Q: What chemical problem does this site pose for a minibinder?

A: The target, a DUF86 domain-containing protein from a Candidatus Bathyarchaeota archaeon, presents helices where hydrophobic side chains lie among acidic and basic ones. A binder must cover the former without stranding the latter. All structures and binding effects here are computed estimates, awaiting experimental confirmation.

Q: The target sequence is MKGVGIMQSREEILNILIDALLEEIAKTTEELREASPSQRQKLRYTLRDLSLALARLLDRLPEETDIEQWWREIERKIPKERVLRIREKALTVKQASKTVKG

The starting binder is MEEFDVEELEREFKEIKRRSRSMSPPEAIDLAIDILEAFLRKHSSNPDVIEFAAKMLVRFIRELAEERAEEEEERRRR

What comes of the binder changes Ile33Arg/Ala69Phe?

A: They are predicted to impair binding. Ile33, in helix 2, rests against target Leu57 and Arg60. Arginine keeps those neighbors but brings positive charge near target Arg56 and Arg60, suggesting repulsion, and binder Asp30 loses its Arg60 salt bridge. Phe69, in helix 3, finds no new partners.

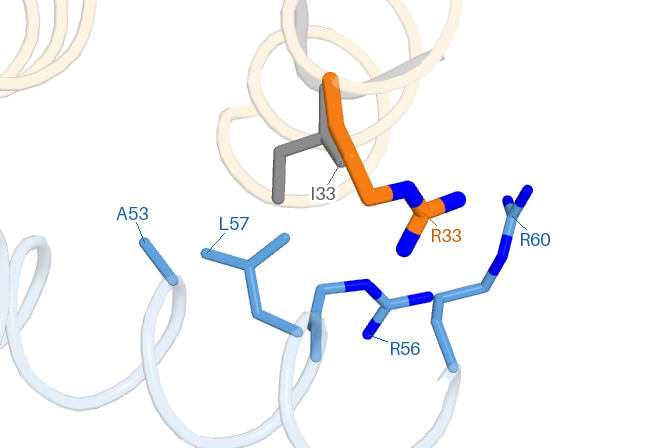
Ile33Arg near target Arg56, Leu57 and Arg60, with the old side chain gray, the new orange and target residues blue. Here and below, any dashes link polar atoms that lie close in one sampled model; the discussion ignores those that don't recur across predictions.

Q: And Leu40Trp/Ala65Asn?

A: This pair is computed to be unfavorable. In helix 2, Trp40 keeps target Ile13 and reaches Gln8, which binder Ile50 loses. In helix 3, Asn65 keeps target Tyr45 but leaves Thr46, perhaps too large or polar for alanine's place.

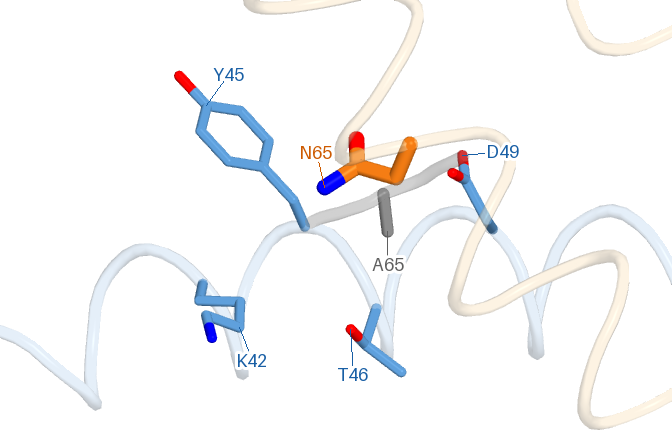
Ala65Asn beside target Tyr45, Thr46 and Asp49.

Q: What about Ile50Leu/Ala54Gly, in helix 3?

A: Predicted binding is essentially unchanged, so the start remains the running best. Leu50 retains target Ile16 but drops Gln8, while position 54 only grazes Leu17 and Ala20 either way. Binder Leu57 gains target Leu17, possibly compensating.

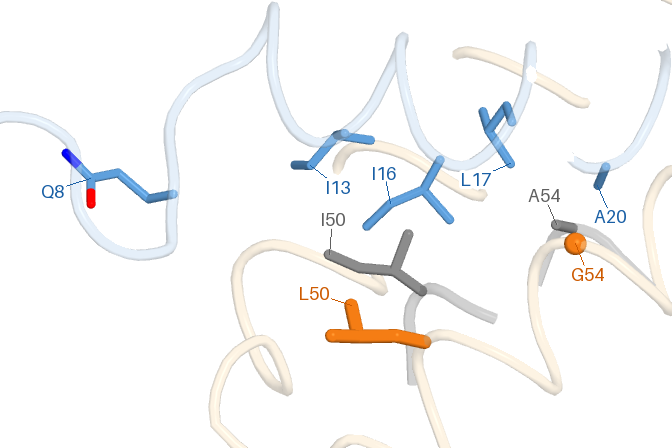
Ile50Leu/Ala54Gly with target Gln8, Ile16, Leu17 and Ala20.

Q: How does Ile33Val/Asp34Trp fare?

A: It is predicted to impair binding. Valine keeps isoleucine's partners, but neighboring Trp34 cannot replace aspartate's salt bridge to target Arg60. Binder Asp30 loses its bridge there too, so an uncompensated Arg60 may be the cost.

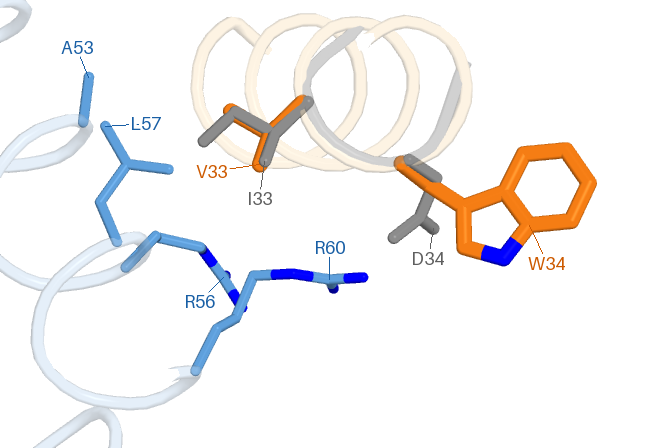
Ile33Val/Asp34Trp facing target Leu57 and Arg60.

Q: Glu37Asp/Ala69Lys?

A: The computed effect is unfavorable. Glu37, in helix 2, pairs with target Arg10 and Arg60; the shorter aspartate reaches only Arg10. Lys69 gives up alanine's contacts with target Gln41 and Tyr45, keeping Lys42. Either loss could matter.

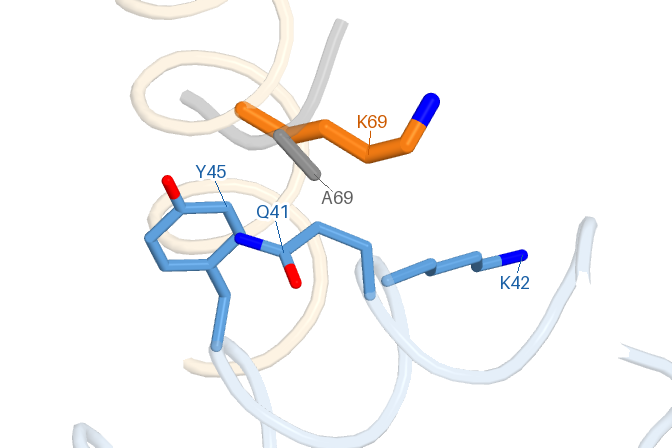
Ala69Lys near target Gln41, Lys42 and Tyr45.

Q: What does Ile29Val/Ile33Pro do, in helix 2?

A: It is predicted to improve binding and becomes the running best. The binder settles differently: position 29 trades target Asp49 and Leu52 for Arg56 and Leu57, and position 33 trades Leu57 for Arg10 and Leu17. Binder Pro25, Pro26 and Ala32 gain target Asp49, Arg56 and Leu17, respectively. Proline often strains helices, but here the new fit apparently outweighs that and the loss of Asp30's and Asp34's bridges to Arg60. Neither change can be credited alone.

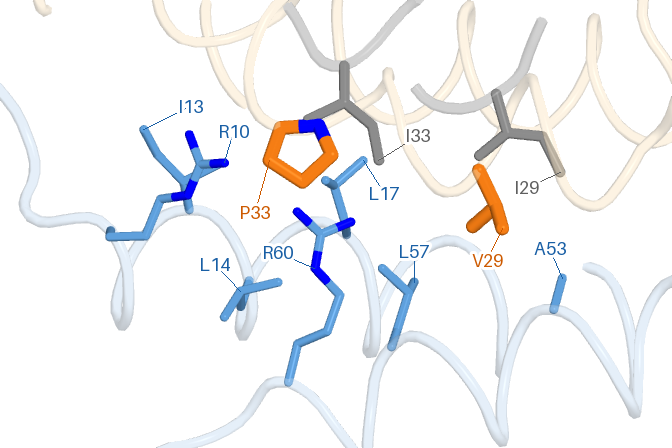
Ile29Val/Ile33Pro near target Leu17, Ala53 and Leu57, with the old binder laid onto the new pose.

Q: From there, Ala32Gly/Arg68Gln?

A: These are computed to be strongly unfavorable. Glycine removes the methyl group touching target Leu17. In helix 3, Gln68 exchanges a salt bridge with target Asp49 for Tyr45 contact and a hydrogen bond to Arg48. The binder moves, and Pro25, Pro26 and Val29 lose their Asp49 and Arg56 contacts.

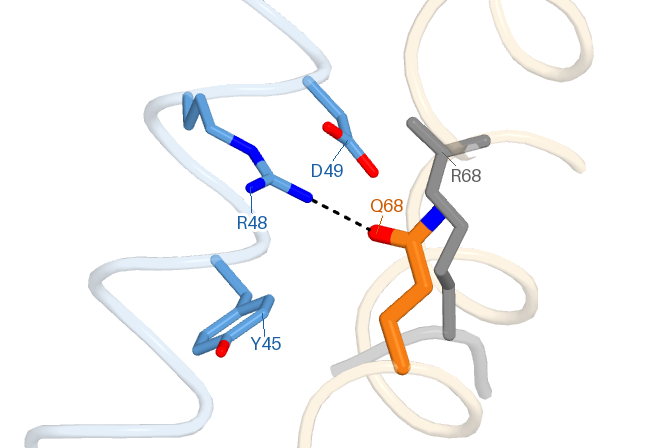
Arg68Gln with target Tyr45, Arg48 and Asp49.

Q: And Leu57Tyr/Arg68Tyr, both in helix 3?

A: Binding is predicted to be greatly impaired. Binder Leu57 only brushes target Leu17, whereas tyrosine engages target Leu17, Leu21 and Leu57. Yet Tyr68, lying against target Tyr45, forfeits the Asp49 bridge, and the same helix 2 contacts vanish. Added bulk apparently cannot cover those losses.

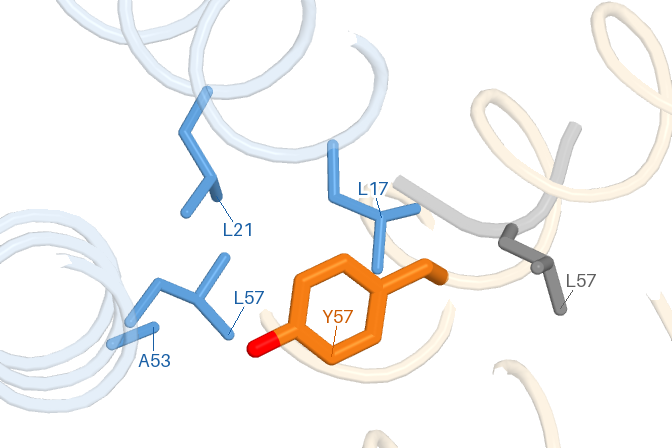
Leu57Tyr among target Leu17, Leu21 and Leu57.

Q: What about Ser45Asp/Arg78Gln?

A: The pair is computed to be favorable and is carried forward as the running best. In the loop between helices 2 and 3, Ser45 hydrogen-bonds to the backbone of target Ile6; aspartate instead lies against Met7. Terminal position 78 has no lasting target contact either way. These contacts do not readily explain the gain.

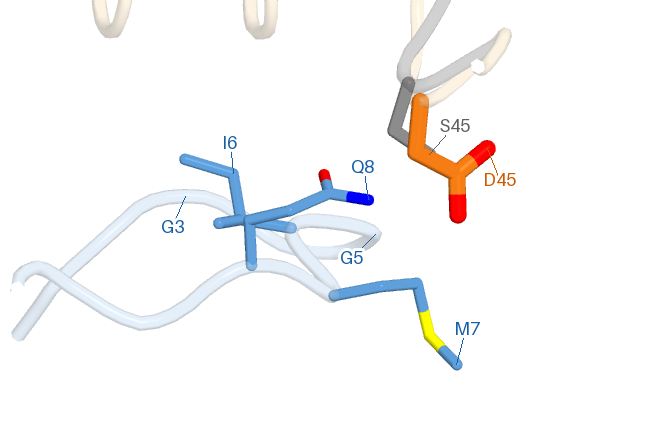
Ser45Asp beside target Ile6 and Met7.

Q: Lys55Tyr/Arg62Tyr, in helix 3?

A: A large impairment of binding is predicted. Arg62 forms salt bridges with target Glu24 and Glu31 and a hydrogen bond to Thr28. Tyrosine touches Glu24, Thr46 and Leu50 but supplies none of those bonds, probably leaving the acids poorly matched. Position 55 loses a faint contact with target Glu23.

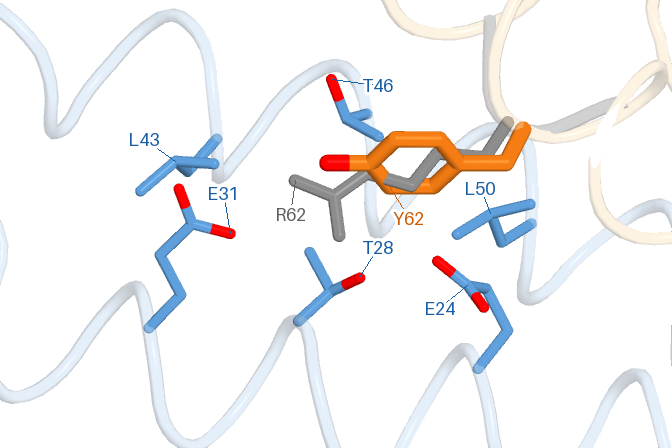
Arg62Tyr near target Glu24, Thr28 and Glu31.

Q: How does Glu37Ile/Arg76Leu turn out?

A: It is computed to be very unfavorable. Position 37 moves from target Ile13 to Leu14, and position 76, late in helix 3, loses its slight touch on Gln41. The binder shifts, again shedding helix 2 contacts with Asp49 and Arg56, which may matter more than the added hydrophobicity.

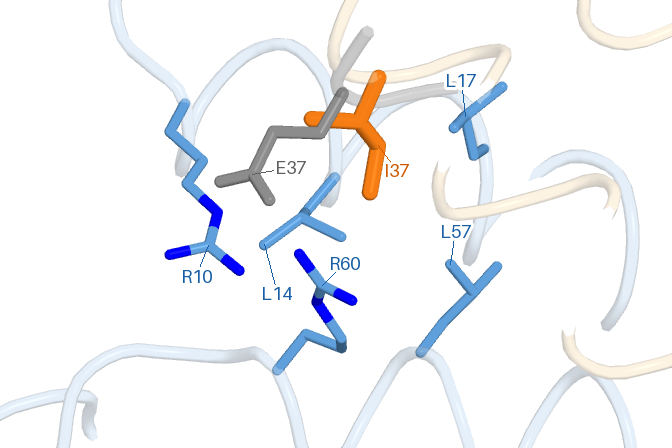
Glu37Ile near target Arg10, Leu14 and Arg60, with the old binder laid onto the new pose.

Q: And Arg62Tyr/Glu66Tyr?

A: Predicted binding stays about level, and the running best stands. Tyr62 again lacks the salt bridges. However, where Glu66 merely skims target Thr46, Tyr66 hydrogen-bonds to Gln39 and lies against Lys42 and Leu43. That may offset the loss, suggesting Arg62 is valuable but replaceable.

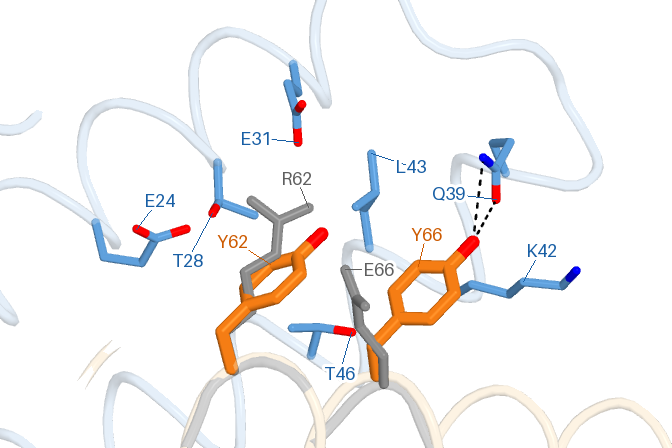
Arg62Tyr/Glu66Tyr with target Glu24, Gln39, Lys42 and Leu43.

Q: What of Glu66Phe/Glu72Asp, in helix 3?

A: These changes are predicted to impair binding. Phenylalanine also reaches target Lys42 and Leu43, but has no hydroxyl for Gln39. The shorter Asp72 loses target Tyr45, and binder Arg68 loses its Asp49 bridge, so the ring need not be at fault.

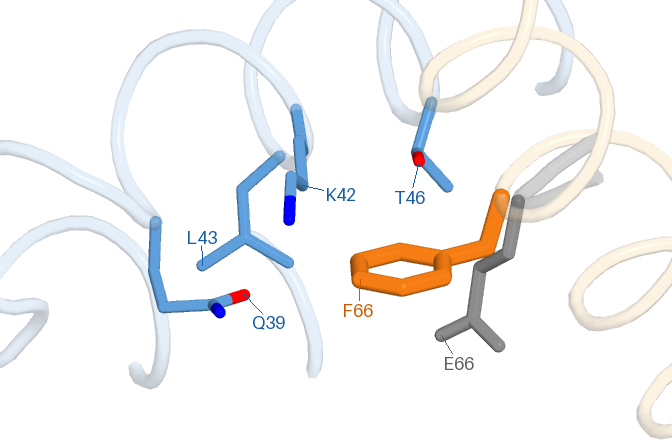
Glu66Phe near target Gln39, Lys42 and Leu43.

Q: Pro33Ile/Arg62Ile?

A: The computed result is strongly unfavorable. Position 33 leaves target Leu17 for Leu57 and Arg60, and binder Ala32 loses Leu17 as the binder moves. Ile62 only touches target Glu24, without arginine's polar bonds. Binder Asp34 and Glu37 regain bridges to Arg60, apparently too little compensation.

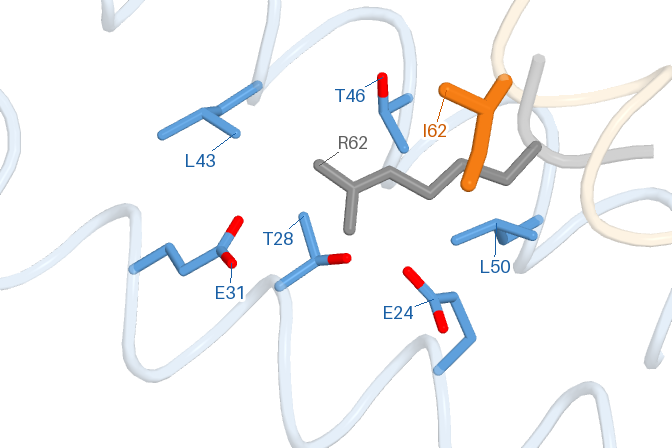
Arg62Ile facing target Glu24, Thr28 and Glu31.

Q: What happens with Ala65Asp/Arg76Leu?

A: The pair is predicted to impair binding severely. Ala65 sits against target Thr46 and Asp49, so aspartate there puts acid beside acid, a likely repulsion. Leu76 again loses target Gln41, and helix 2 slips from its Asp49 and Arg56 contacts. Both designs containing Arg76Leu fare badly, so it may share the blame.

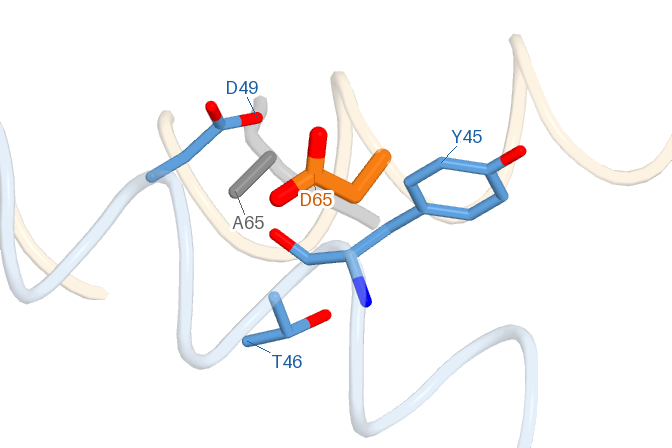
Ala65Asp beside target Tyr45, Thr46 and Asp49.

Q: And Val58Pro/Arg59Glu?

A: This is computed to be highly unfavorable. Pro58 keeps valine's contacts with target Ala20, Leu21 and Glu24 but may distort helix 3. Glu59 removes a like-charge approach to target Lys27, yet also the salt bridge to Glu24, and the binder shifts position.

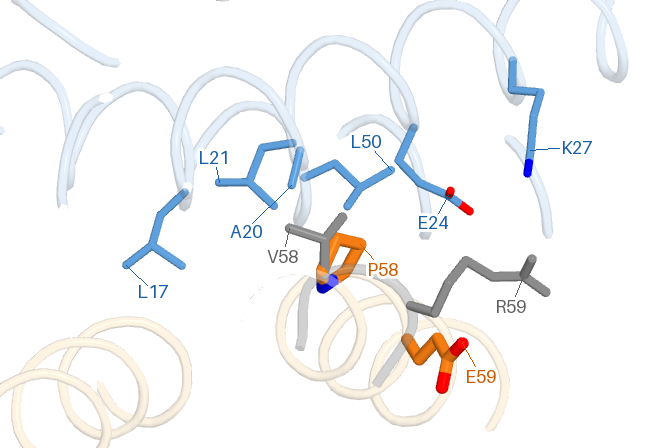
Val58Pro/Arg59Glu with target Leu21, Glu24 and Lys27.

Q: Which design is best overall?

A: The one carrying Ile29Val/Ile33Pro/Ser45Asp/Arg78Gln, predicted to bind far better than the start, with a confidently modelled interface.

Its sequence is MEEFDVEELEREFKEIKRRSRSMSPPEAVDLAPDILEAFLRKHSDNPDVIEFAAKMLVRFIRELAEERAEEEEERRRQ

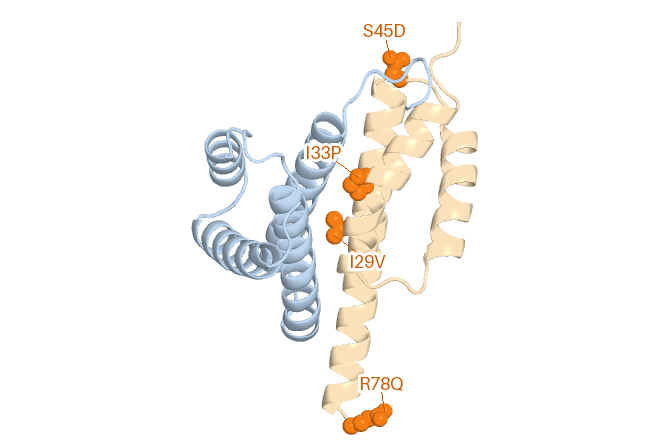
The whole final complex, with the target pale blue, the binder pale orange and side chains differing from the start as orange spheres.

Q: What does this target want from a binder?

A: The predictions favor compact nonpolar side chains on helix 2: Val29 against target Ala53, Arg56 and Leu57, and Ala32 and Pro33 over Leu17, with Pro25 and Pro26 meeting Asp49 and Arg56. Leu36, Leu40 and Ile50 cover the patch around target Ile13 and Ile16, and loop residue Asp45 meets Met7.

Along helix 3, they favor arginines at 59 and 62 for target Glu24 and Glu31, another at 68 for Asp49, and small side chains at 58, 65 and 69. Since the changes come in pairs, individual preferences remain inferences. The predictions argue against positive charge at 33, negative charge at 65, and giving up the helix 3 salt bridges without compensating contacts.